# Side-chain replacements in an antibody Fv modelled against a Bacillota HTH protein

The target was an HTH cro/C1-type domain-containing protein from Bacillota.

Target sequence: MISGKIKTLLKIRKCKAIAYSNALGLNKETALYTKYNRQSFKVQDLIILARLTNTKLAFIDEDNNPIVVFDTEDLEISPGE

Starting antibody Fv, with each chain numbered sequentially: VH: DVQLQQSGAELVRPGASVKLSCKASGYTYYNYQIHWVKQTPVHGLEWIGAINMNDGDTAYSQKFKGKATKTADKSSSTAYMELRSLTSEDSAVYYCTITRAGFMPFGYWGQGTLVTVSS VL: DIVMTQSPKSMSMSVGERVTLSCKASENIENLLSWYQQKPEQSPKLLIYGASNRYTGVPDRFTGSGSATDFTLTLSSVQAEDLADYYCGQTLIVKRTFGAGTKLELK

Every structure and every effect on binding described here is a computational prediction, and none was measured.

1. Heavy-chain G102K, in CDR-H3, was predicted to be severely damaging relative to the starting design. G102 had formed a backbone-to-backbone hydrogen bond with A23 in a target helix, whereas the lysine variant could not be placed reliably on the target. Glycine permits close approach and backbone angles that other residues disfavor, so a long, charged side chain probably obstructed this pairing. The starting design remained the current lead.

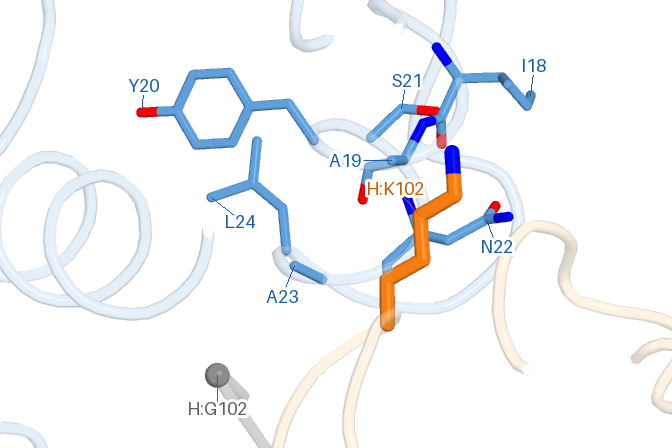
Heavy-chain G102K laid onto the earlier design's pose beside target residues I18 to L24, with the old side chain gray, the new one orange and the target blue, as in all close-ups. Throughout, dashed lines are the polar contacts of just the one model drawn; some don't hold up in repeat predictions, and the text doesn't count them.

2. Heavy-chain R100I, also in CDR-H3, underperformed the current lead in silico and was not kept. R100 had only grazed target T72, yet with isoleucine the model did not settle on a binding arrangement. So marginal a contact does not explain the result. The arginine may have helped to shape the loop, a role that a branched hydrophobic residue could not fill.

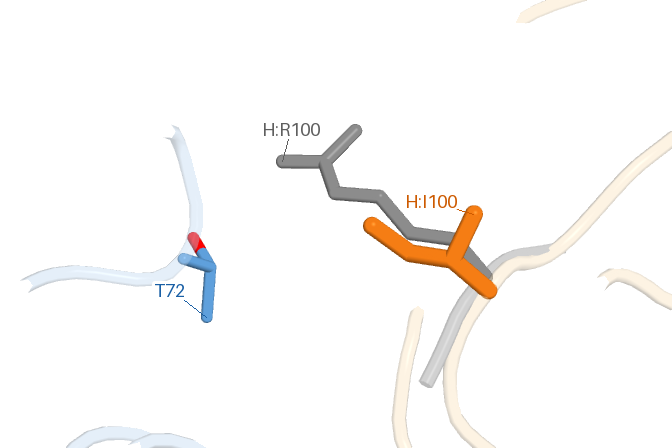
Heavy-chain R100I laid onto the earlier design's pose, with target T72.

3. The CDR-H3 replacement heavy-chain M104S was predicted to be damaging. Methionine had rested against N22 and A23 of the target, and the serine variant yielded no dependable model of the complex. A short, polar side chain presumably could not cover this helical surface as the long, flexible methionine did. M104 was retained.

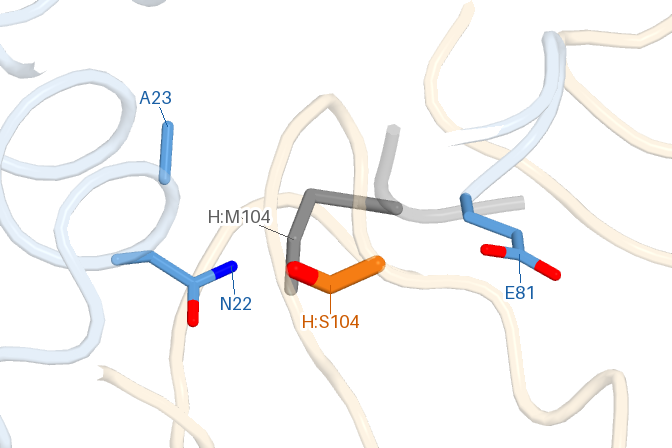
Heavy-chain M104S with target N22, A23 and E81.

4. Heavy-chain Y30I+D57T+T58I, spanning CDR-H1 and CDR-H2, underperformed by a wide margin in silico. In the current lead, Y30 lay against target Q44 and L75, D57 contacted and hydrogen-bonded to target N27, and the backbone of T58 also bonded to N27. The variant's position on the target was uncertain. Loss of the aromatic ring or disruption around N27 could have been responsible, but the replacements could not be judged separately, and all were discarded.

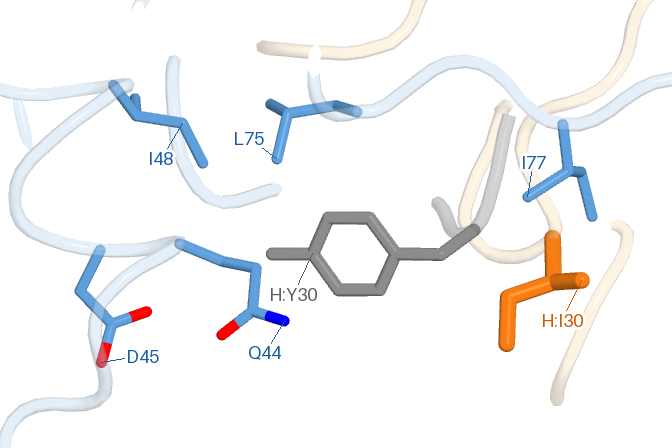
Heavy-chain Y30I laid onto the earlier design's pose, with target Q44, D45, I48, L75 and I77.

5. Heavy-chain A59Y, in CDR-H2, was predicted to be highly damaging and was dropped. The alanine had made only glancing contact with L26 in a target loop, and no reliable complex emerged with tyrosine. A light contact need not imply spare room: the ring may have been too large for the space beside this loop.

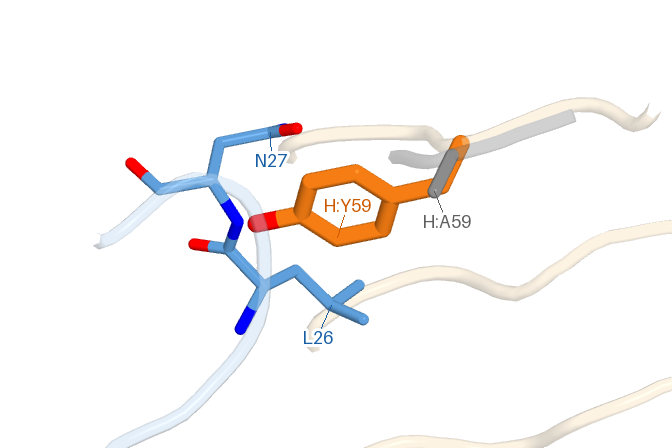
Heavy-chain A59Y laid onto the earlier design's pose, with target L26 and N27.

6. With light-chain L32F, in CDR-L1, the Fv greatly underperformed the current lead in silico. L32 had brushed the target's helical residues A19 and L52, while the phenylalanine variant had no well-defined placement. A larger hydrophobic group was chemically plausible next to these residues, and the contacts did not reveal why it fared poorly in this background. The starting design stayed in place.

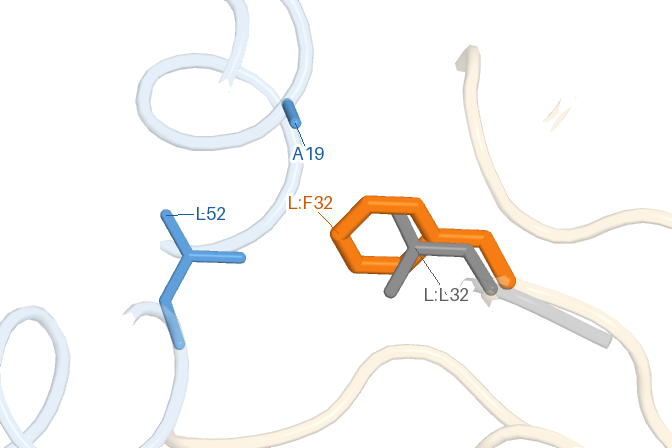
Light-chain L32F with target A19 and L52.

7. Heavy-chain P105E, in CDR-H3, was predicted to be advantageous, and the variant became the current lead. Proline had made no consistent contact with the target, whereas glutamate formed a salt bridge with R51 on a target helix. Charge pairing offered a likely explanation, although removing proline could also have relaxed the loop.

Contacts shifted elsewhere as well. Heavy-chain Q33 moved from target L26 to G25 and gained a hydrogen bond to N27, and heavy-chain A59 came to rest against N27. Heavy-chain A50 lost its contact with L26, and heavy-chain T58 lost its backbone bond to N27.

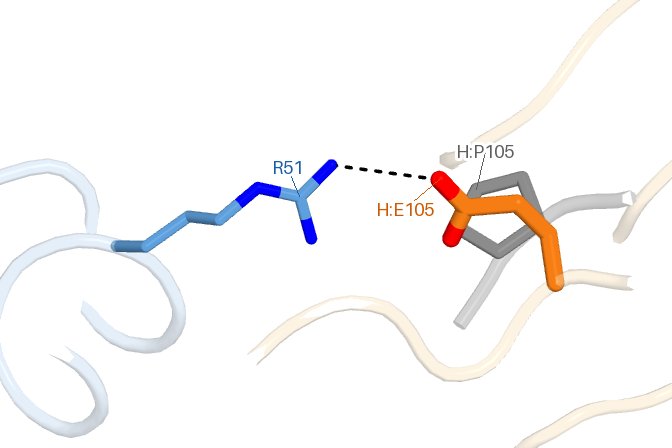
Heavy-chain P105E with target R51.

8. Heavy-chain Q33N, in CDR-H1, outperformed the current lead in silico. Glutamine had leaned on target G25 and hydrogen-bonded to N27. Asparagine kept a bond to N27 and added a hydrogen bond to the backbone of G25, suggesting that an amide shorter by one methylene matched this loop more closely. Nearby, heavy-chain Y30 gained contact with target I77 and gave up a backbone pairing with L75. The new current lead carried heavy-chain Q33N+P105E.

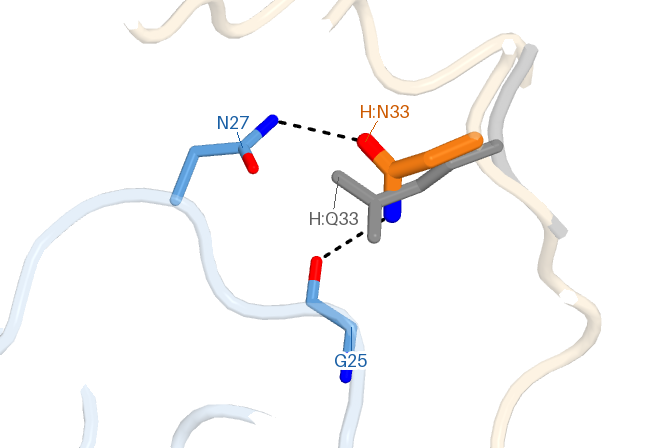
Heavy-chain Q33N with target G25 and N27.

9. Light-chain L32F, now made in this current lead, was predicted to be tolerated, with essentially no change in performance. Where leucine had only skimmed target A19, phenylalanine sat against A19 and L52. Heavy-chain Y30 gained contact with target I48, heavy-chain D57 reached target K28, and the backbone of light-chain L92 bonded to target N22.

The salt bridge from heavy-chain E105 to target R51 disappeared, however, as did the contacts of heavy-chain Y30 with target I77 and light-chain E30 with target C15. Gains and losses may have cancelled, and the replacement was not adopted. Comparison with variant 6 indicated that its effect depended on the rest of the Fv.

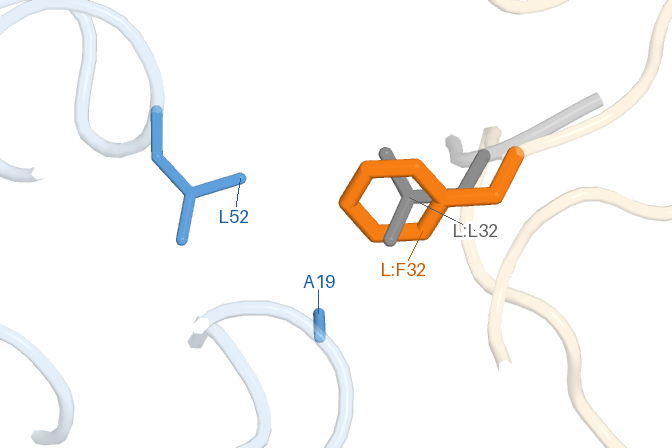
Light-chain L32F with target A19 and L52.

10. Heavy-chain T28Y+Y30M+N52L was predicted to be strongly damaging. In CDR-H1, the backbone pairing of T28 with target I77 vanished with tyrosine, and M30 kept contact with I77 but not with Q44 or L75. In CDR-H2, N52 had hydrogen-bonded to the backbone of target G25. The leucine side chain, which cannot form such a bond, only grazed G25 and N27.

Heavy-chain N31 also lost its bond to the backbone of target L24. Light-chain E30 and L92 lost packing with target K16 and I18, respectively, although light-chain L32 gained contact with target L52. With losses so widespread, no single replacement could be blamed, and none was kept.

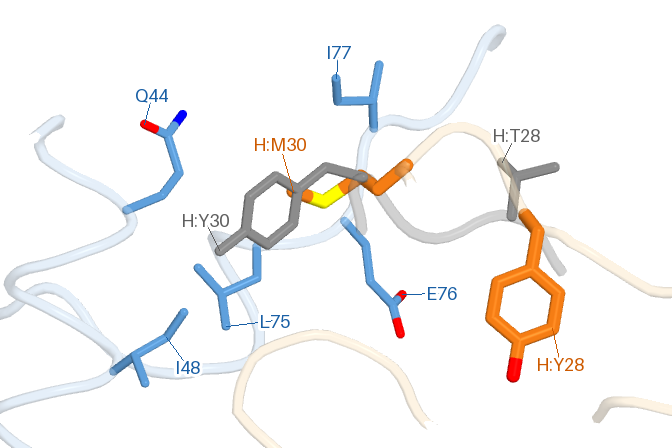
Heavy-chain T28Y+Y30M with target Q44, I48, L75, E76 and I77.

11. On its own, heavy-chain Y30L underperformed in silico, leaving the current lead unchanged. The CDR-H1 tyrosine had spanned target Q44, L75 and I77, whereas leucine reached only I77, as methionine had in variant 10. Hydrophobicity alone therefore seemed insufficient. The broad ring was probably needed to bridge these separate segments of the target.

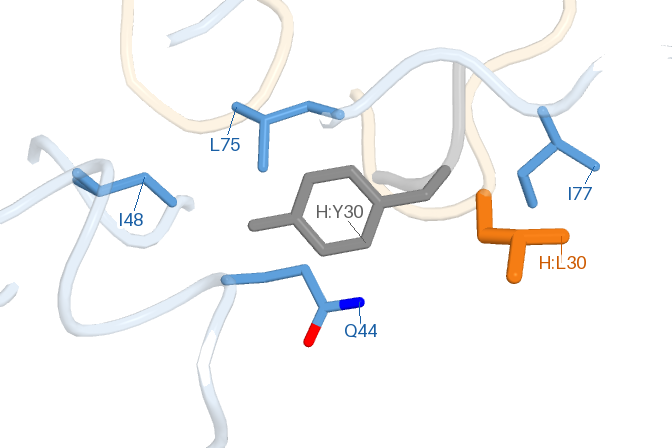
Heavy-chain Y30L with target Q44, I48, L75 and I77.

12. Light-chain T91S, in CDR-L3, was predicted to be tolerated but brought no gain. Threonine and serine each hydrogen-bonded to target N22 through the main chain, which probably explains why the threonine methyl group was dispensable. The current lead kept T91.

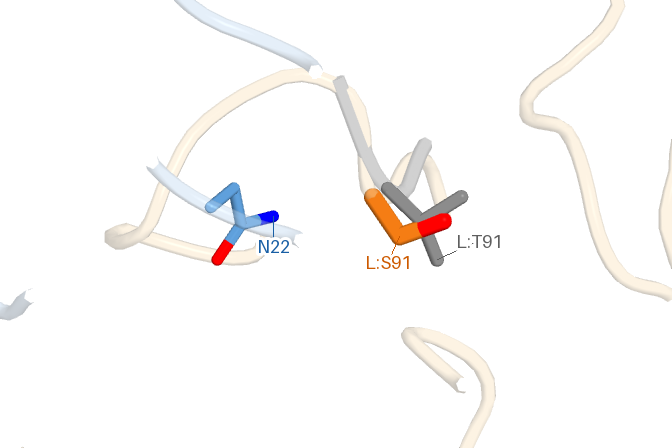
Light-chain T91S with target N22.

13. Heavy-chain Y29F, in CDR-H1, underperformed the current lead in silico and was set aside. Tyrosine had lain against target L75 and E76, but phenylalanine made only faint contact with them. The hydroxyl may have helped to seat the ring beside the acidic E76. It had hydrogen-bonded to that residue in the starting design, although no such bond was evident in the current lead.

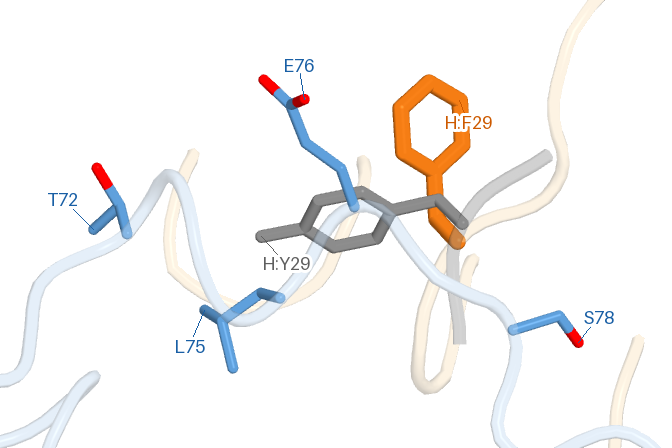
Heavy-chain Y29F with target T72, L75, E76 and S78.

14. Heavy-chain M104D was predicted to be damaging. Aspartate contacted target N22 and A23 just as methionine had, so the list of partners did not account for the difference. One possibility was the cost of stripping water from a carboxylate against an uncharged surface. Together with the serine result, this suggested that short, polar residues suited the position poorly, and methionine stayed.

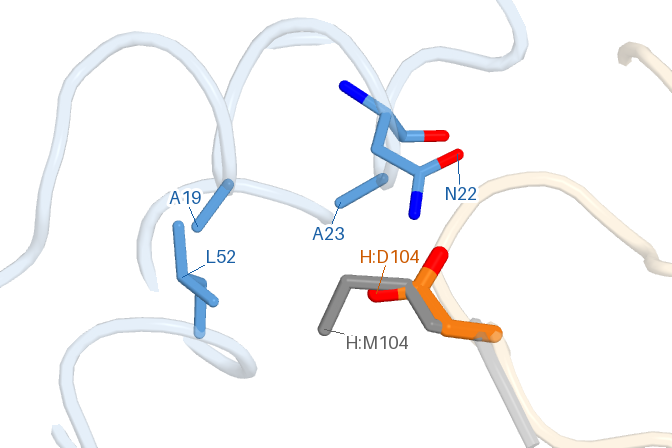
Heavy-chain M104D with target A19, N22, A23 and L52.

15. Heavy-chain N33G underperformed markedly in silico and was rejected. The asparagine's hydrogen bonds to target N27 and the backbone of G25 were lost, and glycine made no lasting contact. Heavy-chain Y30 exchanged its contact with target I77 for a backbone pairing with L75. Read alongside variant 8, this implied that position 33 benefited from a well-placed amide, and that small size alone was no advantage.

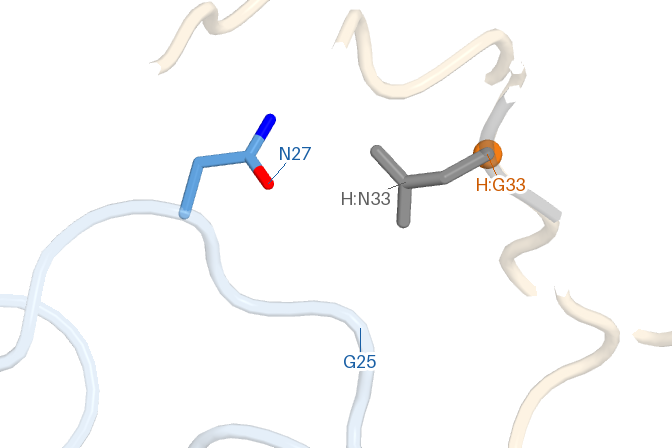
Heavy-chain N33G with target G25 and N27.

16. In CDR-H3, heavy-chain F103L was predicted to be damaging. Phenylalanine had contacted target R51 and T72, while leucine retained only R51. Heavy-chain Y30 also left target L75 and I77 and hydrogen-bonded to D45, and heavy-chain Y27 gained contact with target S78. The aromatic ring probably offered greater reach and a flat face suited to an arginine neighbor. F103 was retained.

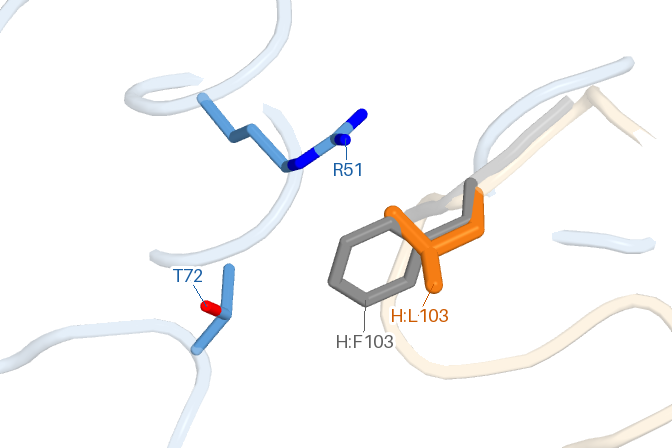
Heavy-chain F103L with target R51 and T72.

17. Heavy-chain M104P underperformed in silico and was not carried forward. Methionine's packing against target N22 and A23 gave way to marginal contact with N22 and R51. Heavy-chain Y27 gained contact with target P79, while heavy-chain Y30 left target I77, met K42 and paired with the backbone of L75. Proline is short and restricts the backbone. Like serine and aspartate, it seemed a poor substitute for a long, flexible, nonpolar side chain.

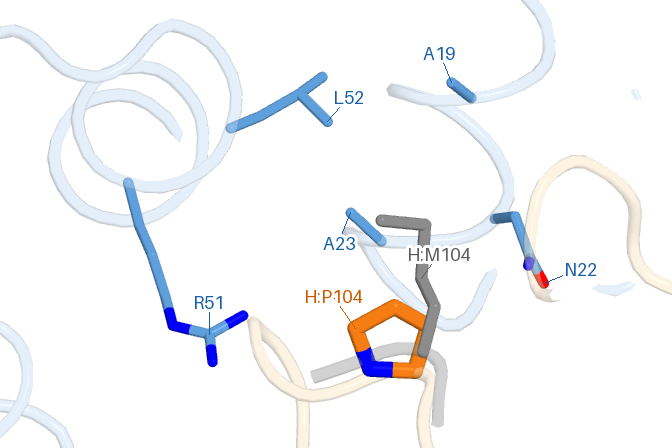
Heavy-chain M104P with target A19, N22, A23, R51 and L52.

18. Heavy-chain Y27V+T28R, combined with light-chain L32F, was predicted to be highly advantageous and became the current lead. In CDR-H1, neither tyrosine nor valine at position 27 engaged the target consistently. R28 preserved the backbone pairing with target I77 and added contact with P79, plausibly because its long side chain could lie along the proline ring. Light-chain F32 again sat against target A19 and L52, where leucine had only skimmed A19.

Backbone hydrogen bonds appeared from heavy-chain Y30 to target L75 and from light-chain L92 to target N22. Heavy-chain Y30 lost contact with target I77, and heavy-chain N31 and T58 lost their bonds to target L24 and K28, respectively. The gain could be credited only to the combination, since neither heavy-chain replacement was tested alone and light-chain L32F by itself had been damaging or neutral.

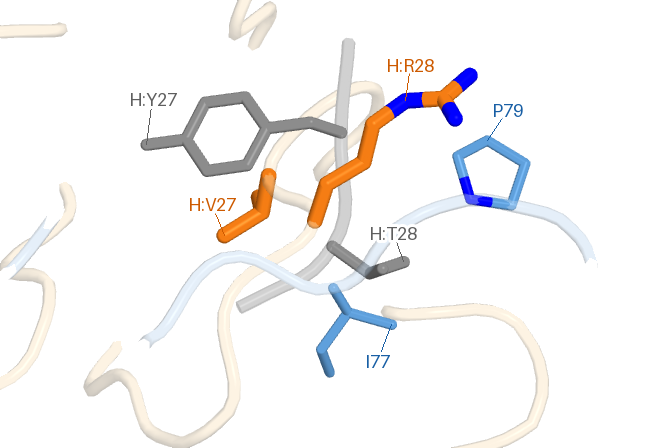
Heavy-chain Y27V+T28R with target I77 and P79.

Variant 18 was the best design overall. It carried heavy-chain Y27V+T28R+Q33N+P105E and light-chain L32F, far outperformed the starting design in silico, and had a confidently modelled interface.

Final sequence: VH: DVQLQQSGAELVRPGASVKLSCKASGVRYYNYNIHWVKQTPVHGLEWIGAINMNDGDTAYSQKFKGKATKTADKSSSTAYMELRSLTSEDSAVYYCTITRAGFMEFGYWGQGTLVTVSS VL: DIVMTQSPKSMSMSVGERVTLSCKASENIENFLSWYQQKPEQSPKLLIYGASNRYTGVPDRFTGSGSATDFTLTLSSVQAEDLADYYCGQTLIVKRTFGAGTKLELK

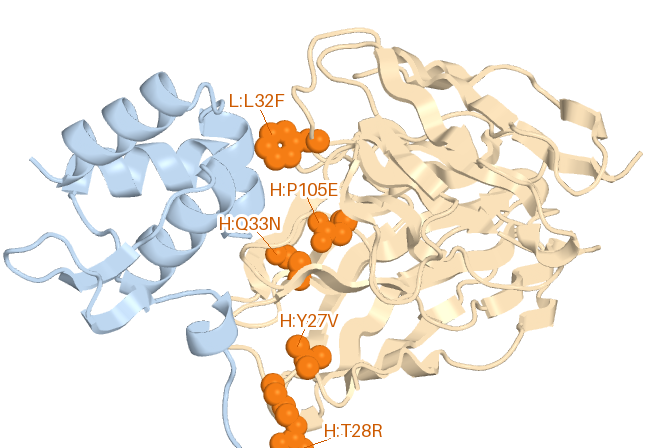
The whole final complex, with the target pale blue, the binder pale orange and the side chains that differ from the start shown as orange spheres.

Taken together, the predictions favored a binder that gripped the target helix bearing A19, N22 and A23 with both chains. From CDR-H3, this called for glycine at heavy-chain 102, pairing with the A23 backbone, and methionine at heavy-chain 104. Light-chain residues 91 to 94 and R96 gathered around target I18 and N22, while light-chain N28 and E30 bonded to target K16. Light-chain F32 covered target A19 and L52, but was favored only as part of the last combination.

At the target's G25–K28 loop, the models preferred compact polar groups: asparagine at heavy-chain 33, supported by heavy-chain N52 and by a salt bridge from heavy-chain D57 to K28. Toward the target's C-terminus they favored aromatic rings, with heavy-chain Y29 against L75 and E76, Y30 against Q44, I48 and L75, and F103 against R51 and T72. Heavy-chain R28 extended this contact to target I77 and P79. Glutamate was preferred to proline at heavy-chain 105, although its salt bridge to target R51 did not persist in the final model.

The predictions argued against lysine at heavy-chain 102, tyrosine at 59 and isoleucine at 100, even though the original side chains there contributed little visible contact. They also disfavored short or polar residues at heavy-chain 104, leucine in place of the rings at 30 and 103, and removal of the hydroxyl at 29 or the amide at 33.